Designing a minibinder against ribosomal protein uS12

The surface to be covered on small ribosomal subunit protein uS12 from Methanothrix thermoacetophila spans helices, strands and loops. It is rich in arginine and lysine, with aromatic and aliphatic side chains between them.

Target sequence: MPMGINAARKMEDDWKKLRWSDPHYCRRALGLKVKADPLGGAPRARGIVLEKVGVEAKQPNSAIRKCVRIQLIKNGRQVTAFCPGDGAIGFIDEHDEVVVERIGGRMGRSMGDIPGVRFKVVAVNNVSLEEMVSGRKEKPVR

The starting binder, a helical chain of 81 residues: DIYILIGIIIELAMEGEDPDTLYDMIMSAIEDSDDIDDLRELRRLVRSKEFRRLMSKEDIRFLERKLDDYERYLERRRRRQ

Folding the sequences together gives this model.
């Protein structure tokens, strides 16, 4: 009896249709996406700076981007976050508490030019990084 | 079950899910694994042509390194039991 790739593919396709019609399967899939998200579905998260790192940007720009490696307070995961602004890295020290958010805003669709870097630093020790870069605020004592 | 999880990841990829979300799901699956055979199934997913086309070379390298490290970790843990 012929047992071909087409028969196996047909069974697999029917199985997929059944799974997505099952509300328990769909809820499990959505739960897995939230669990996997380092921010846990939140728009921002707090973390502690572990070290400063340079990350090579994607084509066409091959510059080294100034980033920090941080450990998220809530779940202990480590992520790399970009430090936006000229001289911004100078306001950030090891062991500082930072707030990060996903590059690309609330939709989470980043068009970042930095491979593996999906987050940016927005605050250091509860002071806006943008405000410190602009000179409107000073870095606080932790 | 690793095959259910991989099926979900593949279906989300076919629906155009953000590659960063797919990366996070695979990384989380690696970290939650207790079974070297599950890690090998995840490695097959990471090495597939379809996923390599969706992921940057850097993301693939990080996933493979994590798989290597975690497989060695599970081997050491098993031998010490």
């Amino acid at each position: 009896m012929p047992m071909g790739i087409n028969a196996a593919r047909k069974m697999e396709d029917d199985w997929k249709k059944l799974r997505w019609s099952d509300p328990h399967y769909c809820r499990r899939a959505l739960g897995l996406k939230v669990k996997a998200d380092p921010l846990g579905g939140a728009p921002r998260a707090r973390g502690i700076v572990l070290e400063k790192v340079g990350v090579e940007a994607k084509q066409p720009n091959s510059a080294i981007r100034k980033c920090v490696r941080i450990q998220l307070i809530k779940n202990g995961r480590q992520v790399t976050a970009f430090c936006p602004g000229d001289g911004a890295i100078g306001f950030i020290d090891e062991h500082d508490e930072v707030v990060v958010e996903r590059i690309g805003g609330r939709m989470g669709r980043s068009m970042g030019d930095i491979p593996g870097v999906r987050f940016k630093v927005v605050a250091v020790n509860n002071v806006s990084l943008e405000e410190m870069v602009s000179g409107r605020k000073e870095k606080p004592v932790r | 079950d690793i095959y259910i999880l991989i099926g979900i990841i593949i279906e989300l990829a076919m629906e155009g899910e953000d590659p960063d979300t797919l990366y996070d799901m695979i990384m989380s699956a690696i970290e939650d694994s207790d079974d070297i055979d599950d890690l090998r199934e995840l490695r097959r997913l990471v090495r597939s042509k379809e996923f390599r086309r969706l992921m940057s070379k850097e993301d693939i390298r990080f996933l493979e390194r994590k798989l290597d490290d975690y497989e060695r970790y599970l081997e050491r843990r098993r031998r010490r039991q």

Nothing here is measured in the laboratory, as all structures and binding effects are computed predictions. Each mutant carries replacements in the incumbent, the best binder so far.

What does E11W/L12V, in helix 1, do to the starting design? It makes no difference in silico, and the two designs fare equally poorly. An acid becomes a bulky aromatic and its neighbour shrinks, but neither design can be placed reliably on the target, so there are no contacts to compare. The start remains the incumbent.

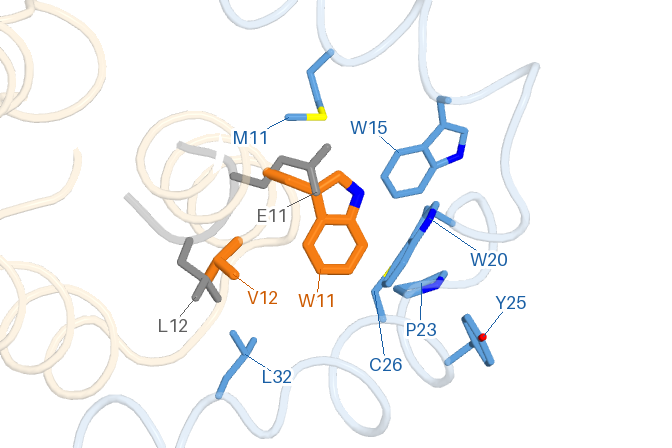
E11W/L12V is shown near target Trp15, Trp20 and Tyr25, with old side chains gray, new ones orange and target residues blue. Only one of the repeated predictions is pictured each time, with dashes for its possible hydrogen bonds; a bond that most other predictions lack is treated as absent in the text.

How does E11D/D24N compare? It outperforms the start in silico and becomes the incumbent. The binder now has a defined placement, in which its Asp11 forms a salt bridge with target Arg19, rests against Trp20 and hydrogen-bonds to Tyr25. Binder Asn24, in helix 2, only grazes target Ala36 and Pro38. The shorter acid seems well matched to a site offering both positive charge and a hydroxyl, although either replacement could be responsible.

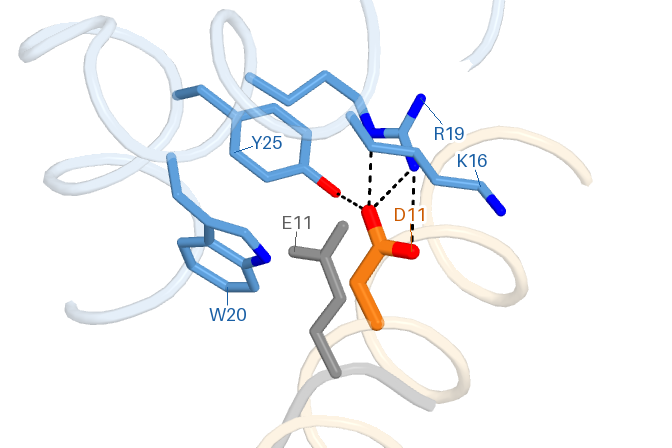
E11D is shown with target Lys16, Arg19, Trp20 and Tyr25.

What follows from I4E/M27A? This mutant probably underperforms in silico, so the incumbent stays. Binder Ile4 in helix 1 only brushes target Arg28 beforehand, and Met27 in helix 2 has no consistent partner, yet the mutant loses its reliable placement. Such sparse contacts do not explain the result.

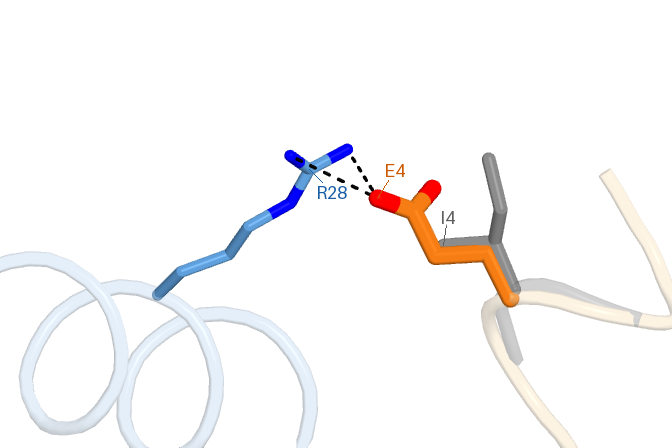
I4E is shown near target Arg28, with the old binder overlaid on the new pose.

What about R65I/K66M, in helix 5? The pair is expected to help greatly and is carried forward. Neither old residue keeps contact with the target, whereas Met66 lies against target Val55 and Thr80, and Ile65 skims Val55 and Glu56. The binder shifts, its Tyr23 and Ser28 gaining hydrogen bonds to the backbones of target Gly116 and Ala36, respectively. At target Arg118, binder Met27 takes over from Asp20 and Tyr23. Trading two positive charges for nonpolar side chains plausibly suits this basic target, though the two effects cannot be separated.

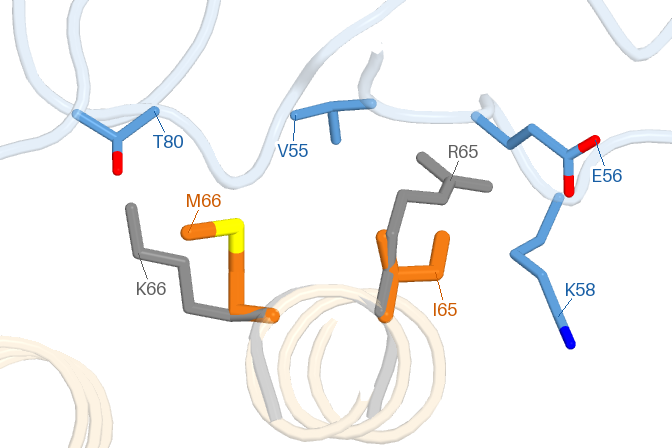
R65I/K66M is shown with target Val55, Glu56, Lys58 and Thr80, the old binder overlaid on the new pose.

How does L5F/M27A fare? It is predicted to be very harmful and is dropped. Phe5 in helix 1 meets target Leu32 as leucine does, and Ala27 still reaches target Arg118. Despite some new contacts elsewhere, binder Tyr23 loses its hydrogen bond to target Gly116, and binder Glu31 lets go of target Val79 and the Thr80 backbone. Methionine's length may help seat helix 2, but the bulkier phenylalanine could also be at fault.

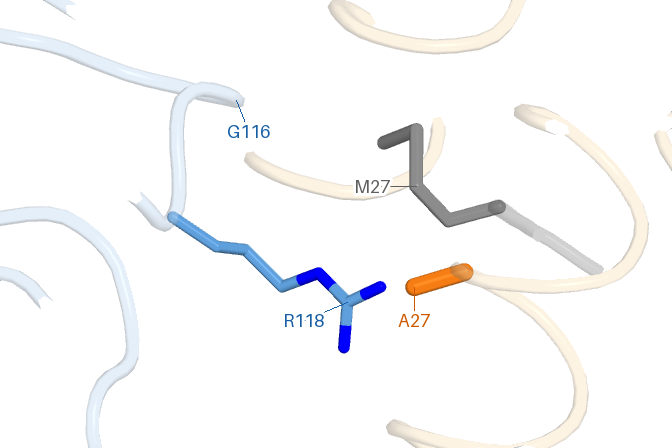
M27A is shown beside target Gly116 and Arg118.

What happens with M27A/F62D? The mutant underperforms by a wide margin in silico, leaving the incumbent in place. Phe62 in helix 5 lies on target Gly116, while Asp62 instead pairs with target Lys58 and touches Pro115. The binder moves, its Ala27 hardly reaches target Arg118, and the hydrogen bonds to the backbones of target Gly116 and Ala36 disappear. New polar contacts apparently cannot make up for two large nonpolar side chains.

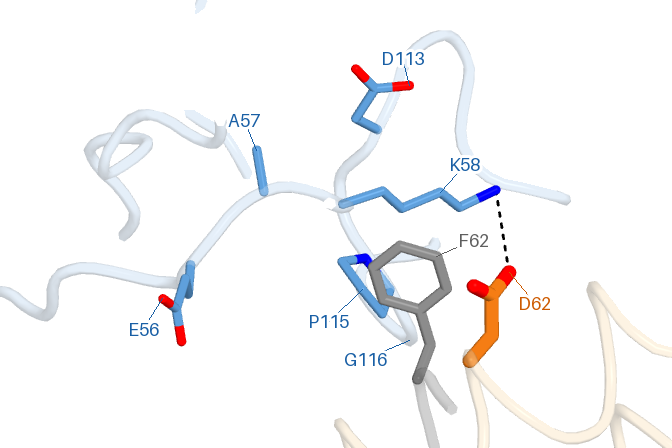
F62D is shown with target residues including Lys58, Pro115 and Gly116.

Where does G7E/Y70Q land? It is predicted to be slightly helpful and becomes the incumbent. In helix 1, Glu7 has the same faint contact with target Tyr25 as glycine. In helix 5, Gln70 retains tyrosine's hydrogen bond to target Arg69 without its packing, and binder Arg61 leaves target Lys58. The contacts do not account for the gain, which might reflect glutamate's greater tendency to form a helix.

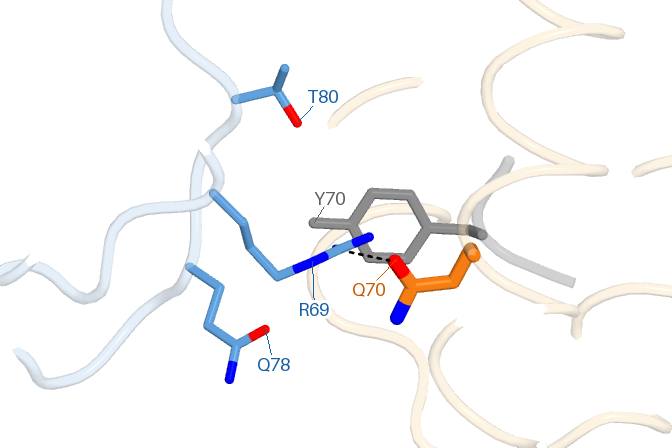
Y70Q is shown with target Arg69, Gln78 and Thr80.

What is the effect of E15Q/M27A? It is expected to hurt badly and is not kept. Position 15 in helix 1 still rests on target Trp20, and position 27 on Arg118. However, the binder shifts, parting its Tyr23 from target Gly116 and its Glu31 from target Val79. The recurring loss of the Tyr23 hydrogen bond casts suspicion on M27A, although that replacement always has a companion.

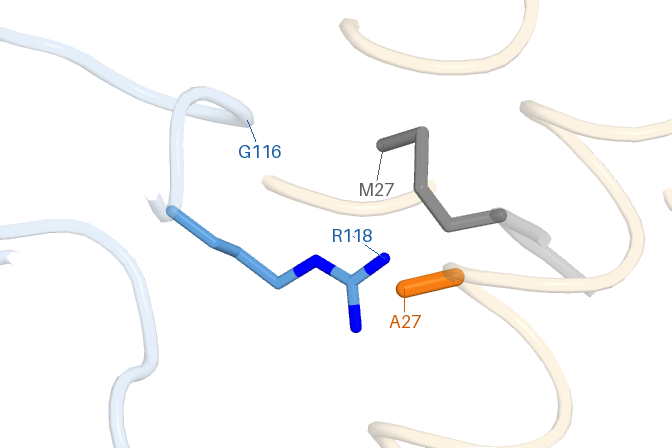
Target Gly116 and Arg118 are drawn around M27A.

How does D68Q/R76S, in helix 5, turn out? It underperforms in silico and is set aside. Position 68 has no lasting target contact in either form. Binder Arg76 makes a salt bridge with target Glu51, which serine cannot supply. That bridge seems worth having despite the like charge of target Arg69 nearby, and new salt bridges elsewhere do not rescue the mutant.

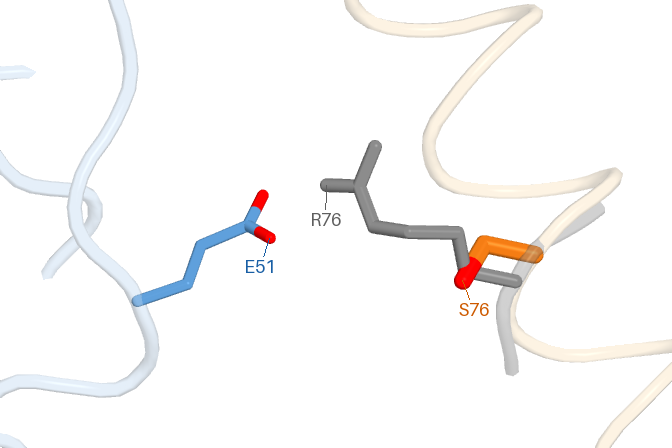
R76S is shown with target Glu51.

What comes of D11E/I65K? These replacements are predicted to be strongly harmful, so the incumbent stands. Glu11 preserves the bonds to target Arg19 and Tyr25 but leans on Trp15 and Tyr25 instead of Trp20. Binder Ile65, by now against target Asn61 and Ile64, becomes a lysine that touches Glu56 and sits near Lys58. Binder Met66 also loses target Thr80. Charge repulsion and the longer acid may both contribute.

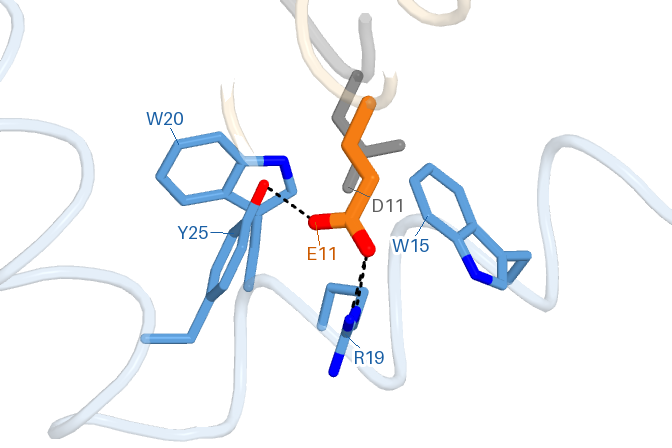
D11E is shown with target Trp15, Arg19, Trp20 and Tyr25.

And S28I/Y73W? In silico it underperforms severely, with no dependable placement, and is discarded. In the incumbent, Ser28 in helix 2 hydrogen-bonds to target Arg118 and the Ala36 backbone, while Tyr73 in helix 5 lies against target Glu51 and Arg69 and hydrogen-bonds to Gln78. Each replacement removes a hydroxyl and adds bulk, so either could spoil a close polar fit.

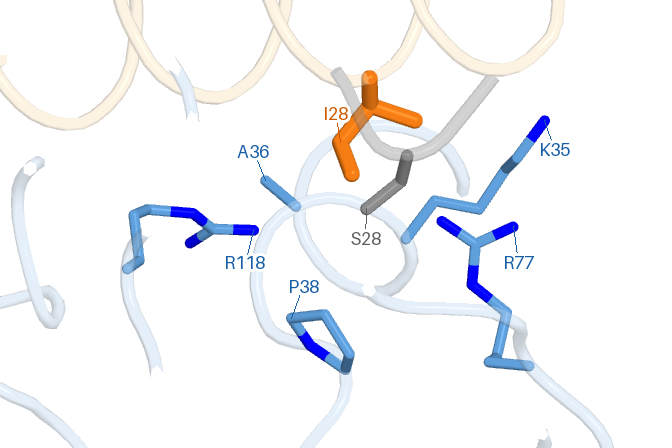
S28I is shown with target residues including Ala36, Arg77 and Arg118.

What does D11E/D37A do? It is expected to hurt, and the incumbent is unchanged. Position 37 in helix 3 has no regular target partner before or after. Glu11 again keeps the bonds to target Arg19 and Tyr25 while leaving Trp20 and reaching Trp15. This suggests that length matters here as well as charge, though an indirect effect of D37A remains possible.

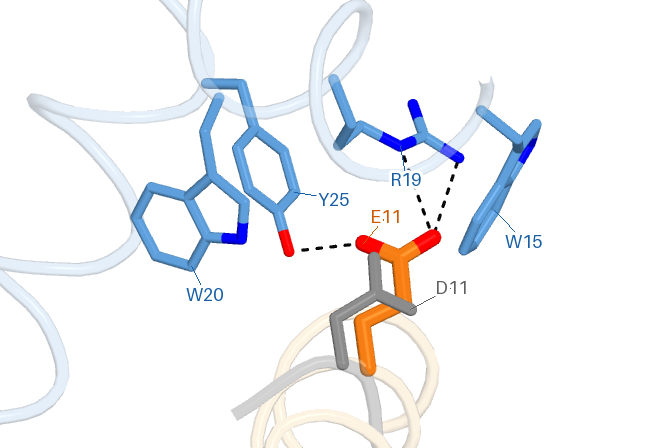
Target Trp15, Arg19, Trp20 and Tyr25 are drawn around D11E.

How does helix 1 take D11Y/E15I? The combination is predicted to be highly harmful and is left behind. Tyr11 contacts target Lys16 and hydrogen-bonds to Trp20, but gives up aspartate's bonds to Arg19 and Tyr25. Ile15 loses glutamate's contact with target Trp20. Although partly aromatic, this patch appears to prefer the acidic pair.

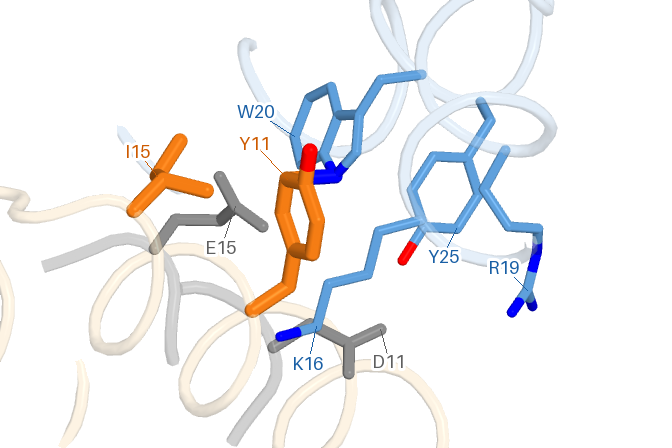
D11Y/E15I is shown with target Lys16, Arg19, Trp20 and Tyr25.

What results from D11V/Y23M? It is expected to hurt greatly and is not adopted. The mutant has no trustworthy placement. Valine cannot reproduce the bonds from binder Asp11 to target Arg19 and Tyr25. In helix 2, methionine lacks the ring and hydroxyl of Tyr23, which rests on target Arg109 and Gly116 and hydrogen-bonds to the latter. Either loss could explain the outcome.

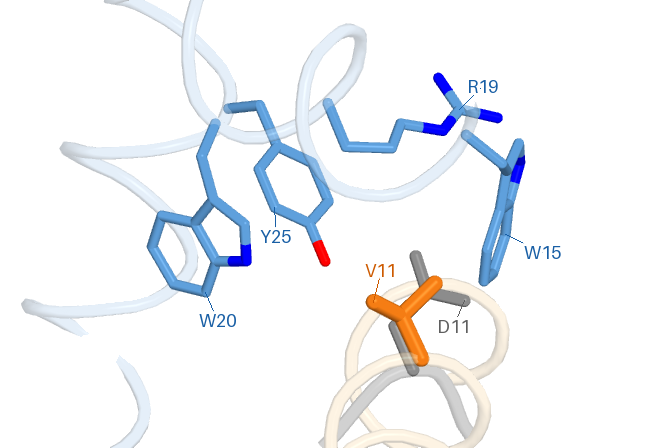
D11V is shown with target Trp15, Arg19, Trp20 and Tyr25.

The best design overall carries G7E/E11D/D24N/R65I/K66M/Y70Q. It far outperforms the start in silico and has a confidently modelled interface.

Final sequence: DIYILIEIIIDLAMEGEDPDTLYNMIMSAIEDSDDIDDLRELRRLVRSKEFRRLMSKEDIRFLEIMLDDQERYLERRRRRQ

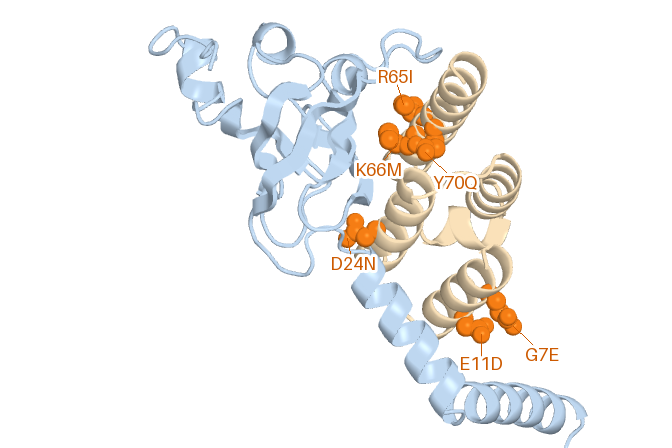
The whole final complex is shown with the target pale blue, the binder pale orange and side chains that differ from the start as orange spheres.

The predictions favor a binder that combines well-placed acids with nonpolar packing. In helix 1, they favor a short acid at position 11 facing target Arg19, Trp20 and Tyr25, with Glu15 beside Trp20. The binder's aliphatic Ile4, Leu5, Ile8 and Leu12 cover the target's helical surface from Trp20 to Lys33.

In helix 2, the preferred set is Tyr23 at target Gly116, a long Met27 against Arg118, a small polar Ser28 at Ala36, and acids at 20, 31 and 32 for target Arg109, Arg118 and Arg77. In helix 5, nonpolar Phe62, Ile65 and Met66 cover the area around target Ile64, Thr80 and Gly116. Binder Asp69, Gln70 and Tyr73 gather around target Arg69, and binder Arg76 pairs with target Glu51.

Because the replacements come in pairs, individual preferences remain inferences. With that limit, the predictions argue against lengthening or neutralizing binder Asp11, trimming Met27, putting charge at 62, 65 or 66, removing the hydroxyls at 23, 28 and 73, or giving up Arg76.